Side-chain choices in a nanobody against a DUF1318 protein

The starting design was a 122-residue nanobody modelled against a DUF1318 domain-containing protein from Sphingomonadales, with its three CDR loops gathered around a target helix and the segments beside it. Structures and outcomes alike were computed, not measured, with each mutation judged by how a structure prediction rated the interface.

Target sequence: MIRFIKKSCFQSLSRTAFALGLTLATAAGAQGGDDILQSGLANGVIGEKIDGYMGFAKSPSSSIKASVDALNIKRRAAYTAEAAKRGVTVEEWAVAVGCKTLASRVQDGQFYALADGKWQKKSGPIALPSTCG

Starting nanobody: EVQLVESGGGLVQPGGSLRLSCAASGFTSGTIGMGWFRQAPGQEREFVAWILFTLNKTYYSDSAKGRFTISRDNAKNTVYLQMNSLKPEDTGVYFCAKSSLNPNRLHIQFSWGQGTQVTVSS

In silico complex, binder last:
Amino acid sequence: MIRFIKKSCFQSLSRTAFALGLTLATAAGAQGGDDILQSGLANGVIGEKIDGYMGFAKSPSSSIKASVDALNIKRRAAYTAEAAKRGVTVEEWAVAVGCKTLASRVQDGQFYALADGKWQKKSGPIALPSTCG
Amino acid sequence: EVQLVESGGGLVQPGGSLRLSCAASGFTSGTIGMGWFRQAPGQEREFVAWILFTLNKTYYSDSAKGRFTISRDNAKNTVYLQMNSLKPEDTGVYFCAKSSLNPNRLHIQFSWGQGTQVTVSS
């Protein structure tokens, strides 16, 4: 459900908190899970999607699957909180974060997917859709 | 500045159909989605339909499901709302809306059209 926040002149402080997007988009959180996720990324088993969530480029081990599922649950909770603050849907916020993730966090050699669901290996800057700005 | 121009409203009888159009002019880079809201006199503006461009997904209010279809012309930055089986309660001003991503601030901004009147009455 999309709702326009019609008031409440949101004027307060300048929003330089964008540099702290770690807690929203980049935070993997769990230590043991972070090692497993890094291994899955390095081996091309998992990758970032433009919808804001981690996906499986290849069939994962049970430990990789469990770590990705846990990450996506945490991401959805964070996206839900931010979307409510901003008066947008969870999916629109998740896509906004996904655009940022693909522009900045995916490293060469890692896999990613755009809206068509086809996994690609990053080599240089990702050609993001115009919807990412 | 992006401008949104709605068209296609009018007077129809119950059970009739209308096709609304919304053309976005100007710079359209960063557009995440577009869609429709409506407002009856004395009521708040309510959600009708949305298309999330990035994922090519569509969303409908309960009152619109099964009767209305939102679609996009990829070449023209235009969205359409096909409204079938119209009922008197569908009467109102239909506003086009657009959401835009500002990646520098990770911020989503909404823009609104001026609206087009839809009247369903015998």

Numbering is sequential along each chain and follows no antibody scheme. In CDR3, Leu101, Leu106, Ile108 and Phe110 covered a hydrophobic target surface including Val88, Trp93, Ala96, Val97 and Cys99. In CDR2, Thr54 and Leu55 met target Val95. The binder's Trp50 and Ser99 hydrogen bonded to target Glu92, while Gly30 in CDR1 bonded backbone to backbone with target Ser130.

The first variant, His107Trp in CDR3, ranked worse than the start. Histidine only grazed target Arg86, and the larger tryptophan did no more. The contacts did not explain the drop.

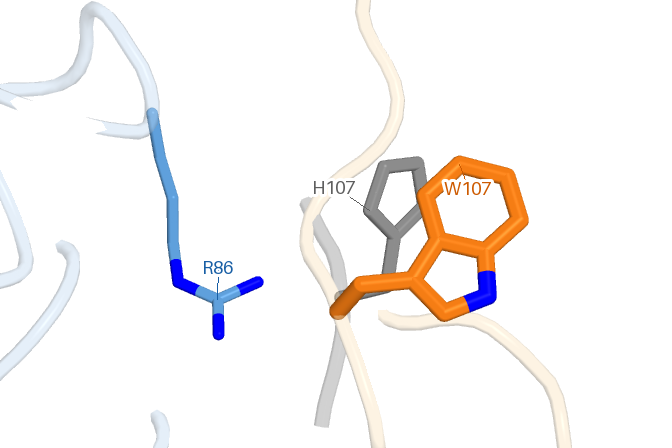
His107Trp near target Arg86, with the old side chain gray, the new one orange and target residues blue. In every panel, a dashed line is a polar contact in that particular model; only those that persist from model to model count as bonds in the text.

Leu101Tyr, also in CDR3, ranked worse. Tyrosine kept leucine's contacts with target Ala96, Cys99 and Cys132 and added a hydrogen bond to the Ala96 backbone. However, binder Leu106 lost target Val97, and binder Phe110 lost target Val88 while picking up Ile5. The bigger ring may have disturbed the neighbouring packing.

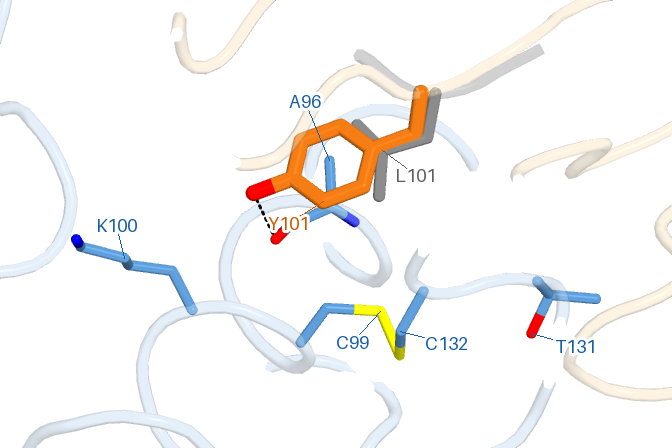
Leu101Tyr among target Ala96, Cys99 and Cys132.

Thr54Ile in CDR2 ranked better and became the working design. Threonine had rested against target Ile50 and Val95 and hydrogen bonded to Thr131, whereas isoleucine gave up the bond and packed against all of them. Binder Phe53 also reached target Thr131, and binder Ser29 bonded to the backbone of target Ser130, although binder Trp50 lost its packing with target Glu92. This largely nonpolar spot probably suited extra hydrocarbon more than a hydroxyl.

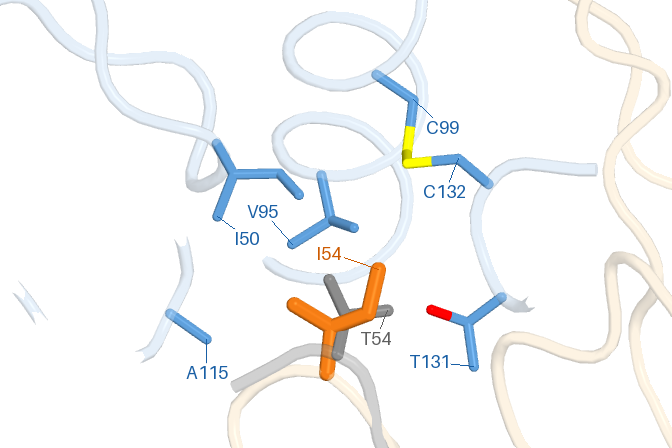
Thr54Ile beside target Ile50, Val95 and Thr131.

The CDR3 pair Leu106Tyr and Ile108Leu ranked far worse than the working design. Leu106 had covered target Trp93, Ala96 and Val97, and Ile108 had met target Val88 and Trp93. The variant could not be placed reliably on the target. That patch may be sensitive to side-chain shape, but neither mutation could be blamed separately.

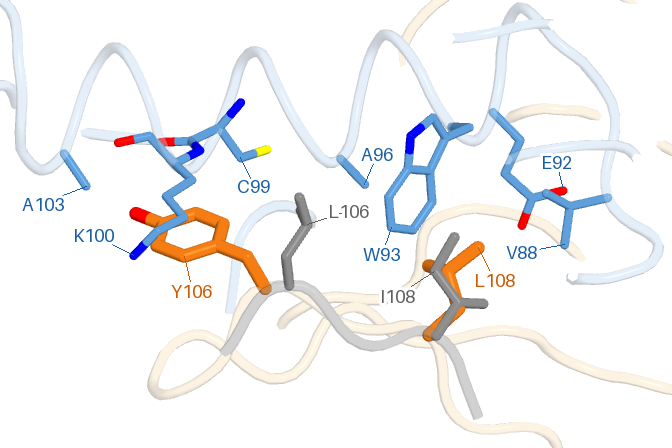
Leu106Tyr and Ile108Leu laid onto the earlier design's pose, near target Val88, Trp93 and Ala96.

With Tyr59Leu in CDR2, the design ranked worse. Tyrosine had touched target Thr89 and hydrogen bonded to Glu91. Leucine kept only the Thr89 contact, suggesting that reaching Glu91 mattered.

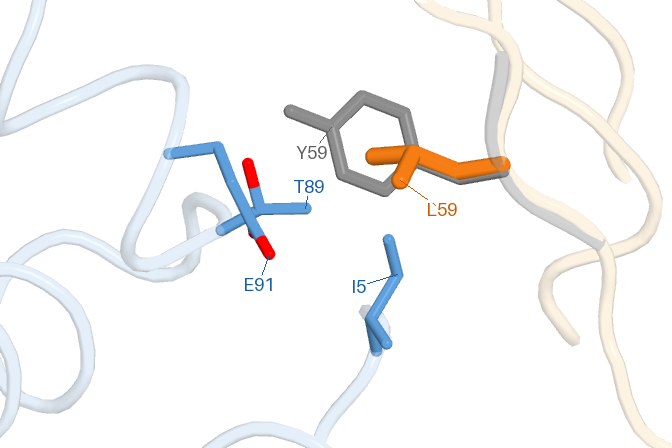
Tyr59Leu near target Thr89 and Glu91, with the old binder laid onto the new pose.

Gly33Tyr in CDR1 ranked far worse. Glycine had just brushed target Glu92, and with tyrosine the prediction settled on no dependable arrangement. There was probably little room for a ring where other binder residues already surrounded that glutamate.

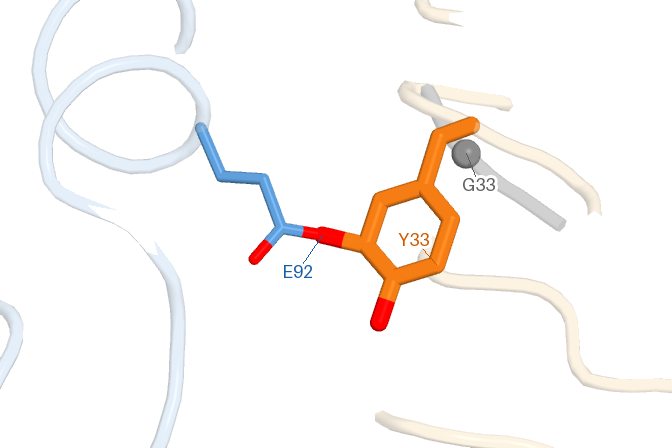
Gly33Tyr next to target Glu92.

Ile108Arg in CDR3 ranked worse. Arginine kept isoleucine's contact with target Val88, left Trp93, and formed a salt bridge with Glu92 and a hydrogen bond to the Gly87 backbone. The binder shifted, however: its Ser99 lost the bond to target Glu92, and its Leu101 slid from target Cys99 and Cys132 to Val88, Glu92 and Trp93. The new polar contacts apparently did not repay that rearrangement.

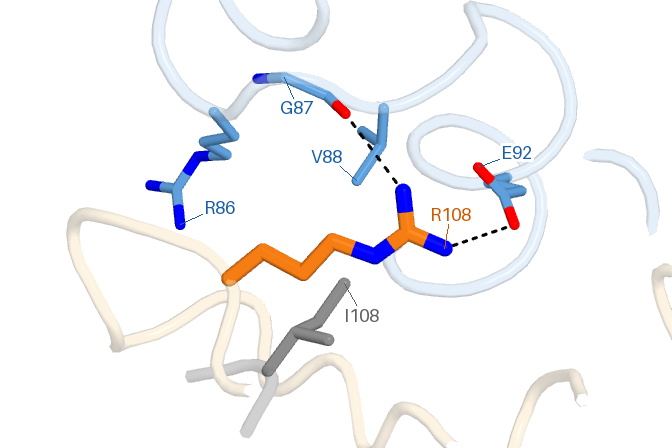
Ile108Arg near target Gly87, Val88 and Glu92, with the old binder laid onto the new pose.

Combining Ser29Gly in CDR1 with the reversion Ile54Thr gave a variant that ranked worse. Glycine lost serine's hydrogen bond to the target Ser130 backbone, and threonine again bonded to target Thr131 in place of packing against it. Binder Phe53 lost Thr131, and binder Lys57 lost its packing and salt bridge with target Glu91. This agreed with the earlier preference for isoleucine, leaving the cost of Ser29Gly alone unknown.

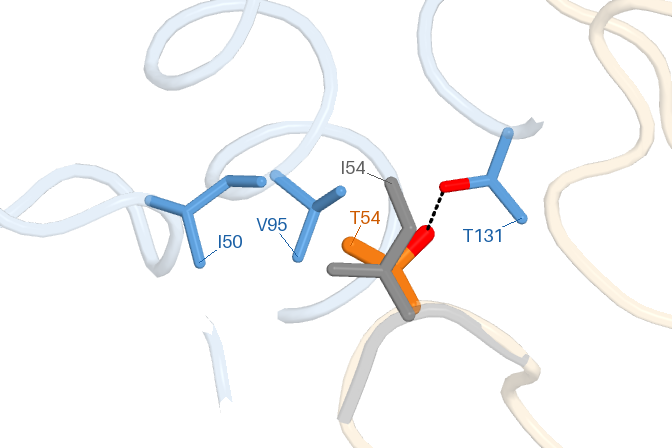
Ile54Thr near target Ile50, Val95 and Thr131, with the old binder laid onto the new pose.

The CDR2 charge reversal Lys57Glu ranked far worse. Lysine had lain along target Glu91 and formed a salt bridge with it, while the variant yielded no trustworthy complex. Replacing that attraction with repulsion between carboxylates was the likely cause.

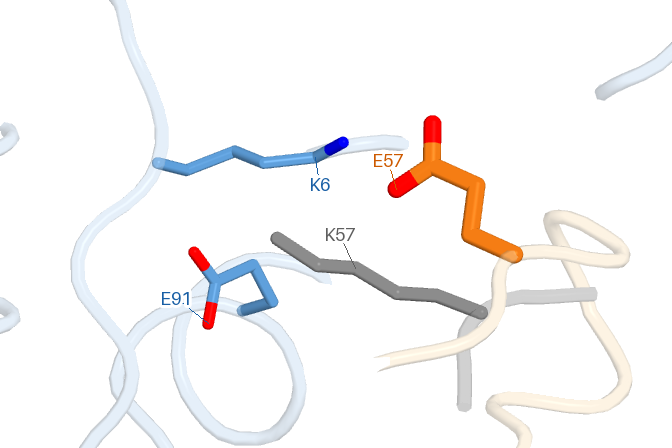
Lys57Glu with target Lys6 and Glu91.

Pro103Leu in CDR3 ranked better and joined Thr54Ile in the working design. Proline had touched Cys132 and Gly133 at the end of the target chain. Leucine instead lay against target Cys99 and Lys100, and the backbones of binder Leu103 and Asn104 both hydrogen bonded to Lys100. Removing the proline ring plausibly let the loop adjust, while the longer side chain reached the helix.

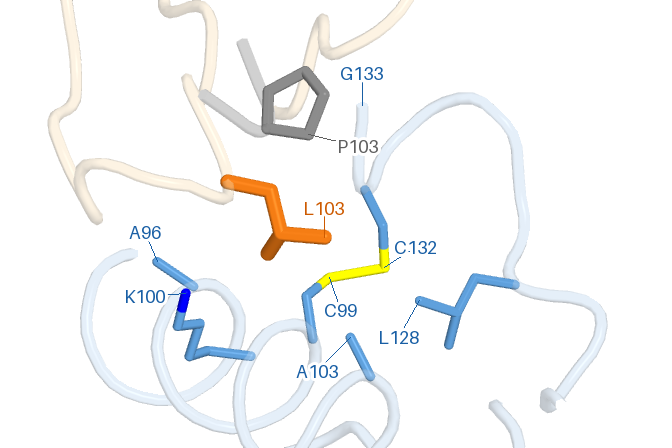
Pro103Leu among target Cys99, Lys100, Cys132 and Gly133.

Against this new working design, Ile54Pro ranked far worse. The binder adopted a different pose, with position 54 leaving target Ile50, Val95 and Thr131 for Ala96, Cys99 and Lys100, plus a backbone hydrogen bond with Gly133. Proline's restricted backbone may have been incompatible with the earlier fit of CDR2.

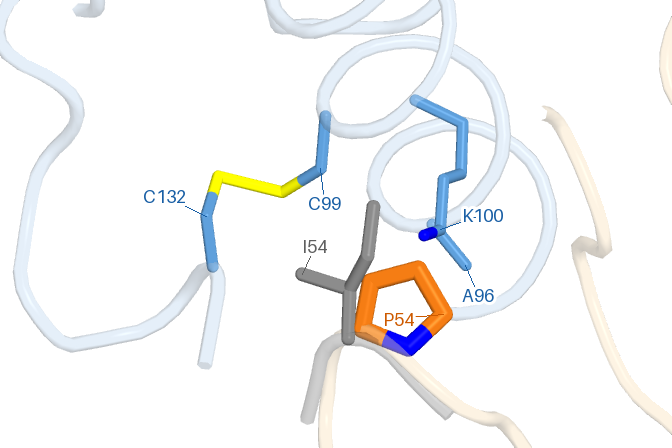
Ile54Pro near target Ala96, Cys99 and Lys100, with the old binder laid onto the new pose.

Ile108Trp together with Phe110Thr in CDR3 ranked far worse. Ile108 had contacted target Val88 and Trp93, and Phe110 target Phe4 and Val88. The variant's placement was too uncertain to read new contacts. Crowding at 108, lost hydrophobic surface at 110, or both could have been responsible.

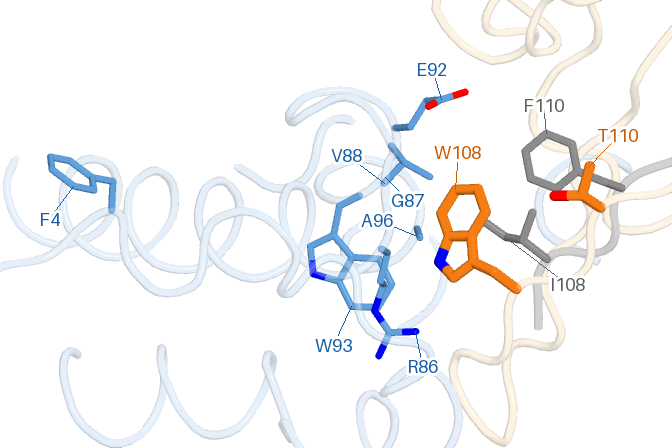
Ile108Trp and Phe110Thr near target Phe4, Val88 and Trp93.

A variant carrying Gly30Tyr in CDR1 and Ile54Gln in CDR2 ranked far worse. Gly30 had supplied the backbone bond to target Ser130, and Ile54 the packing with target Ile50, Val95 and Thr131. No convincing pose emerged afterwards. Tyrosine might have strained the loop and glutamine might have been too polar for its site, but their effects were not separated.

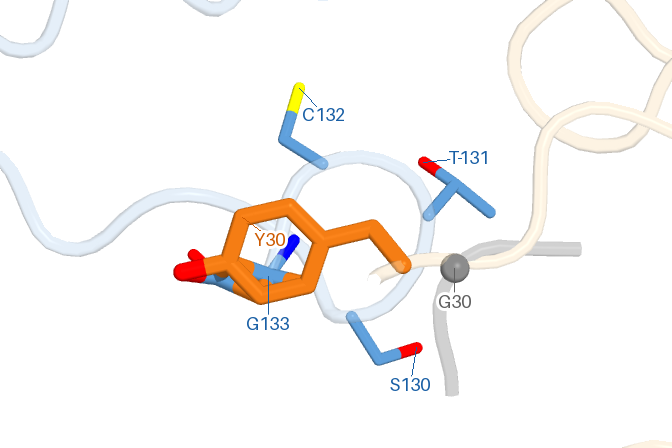
Gly30Tyr beside target Ser130, Thr131, Cys132 and Gly133.

Asn104Glu in CDR3 ranked about the same and was not kept. Either residue hydrogen bonded to target Lys100 through its own backbone, which may explain why the swap mattered little. Glutamate formed no salt bridge with that lysine, and binder Tyr59 lost contact with target Ile2.

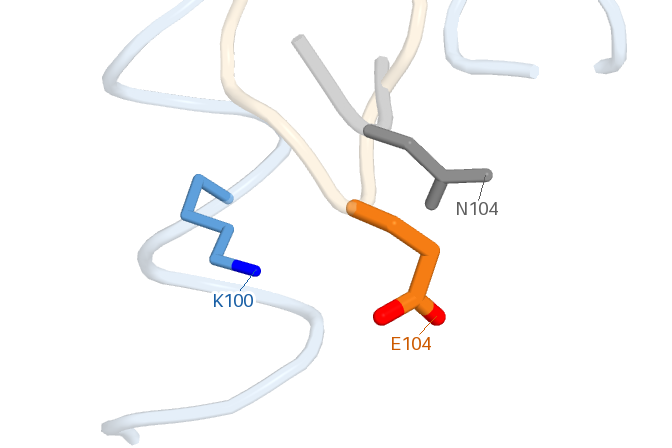
Asn104Glu next to target Lys100.

Tyr59Trp in CDR2 with Gln109Ser in CDR3 ranked better, and both were kept. In the working design, tyrosine had touched target Ile2 and Thr89 and hydrogen bonded to Thr89 and Glu91. Tryptophan lay against Thr89 and Glu91 without those bonds, and framework Phe37 of the binder lost target Phe4. Position 109 had no consistent target contact before or after. A broad ring reaching Glu91 would fit the poorer result with leucine, but an indirect contribution from Ser109 could not be excluded.

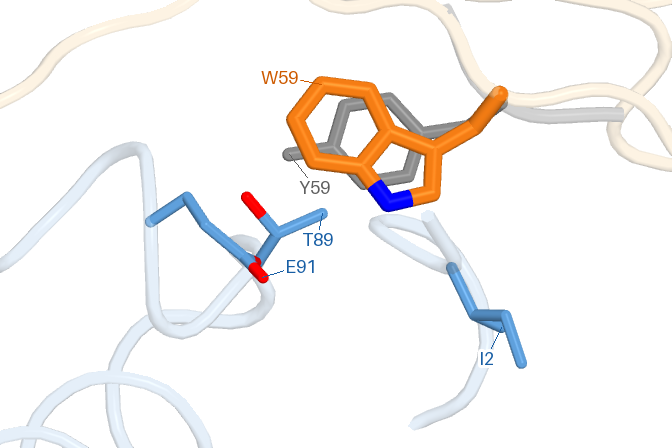
Tyr59Trp with target Ile2, Thr89 and Glu91.

That variant was the best overall, carrying Thr54Ile, Tyr59Trp, Pro103Leu and Gln109Ser. It ranked far better than the start, and its interface was predicted with confidence.

Final nanobody: EVQLVESGGGLVQPGGSLRLSCAASGFTSGTIGMGWFRQAPGQEREFVAWILFILNKTWYSDSAKGRFTISRDNAKNTVYLQMNSLKPEDTGVYFCAKSSLNLNRLHISFSWGQGTQVTVSS

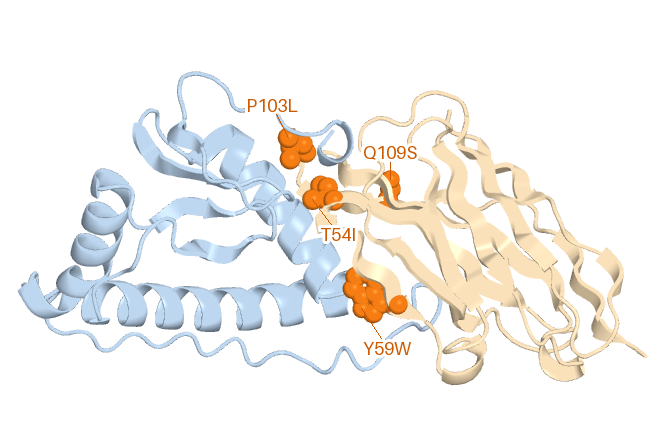
The whole final complex, with the target pale blue, the binder pale orange and side chains that differ from the start as orange spheres.

For this target, the predictions favored aliphatic side chains on the nonpolar surface in and around the helix: binder Ile54 against target Ile50 and Val95, binder Leu101 and Leu103 around target Cys99, and binder Leu106 and Ile108 over target Trp93. The binder's Phe110 extended that cover at target Val88. At the acidic end of the helix, they favored a positive residue at binder position 57 and an aromatic ring at 59 beside target Glu91, with binder Trp50 and Ser99 hydrogen bonding to target Glu92. At the edges, the best design held target Ser130 and Lys100 through hydrogen bonds involving backbone atoms.

The predictions argued against large rings at binder positions 33, 101 and 107, proline at 54 or 103, a negative charge at 57 and arginine at 108. An added hydrogen bond or salt bridge was not favored where it came with the loss of established hydrophobic packing.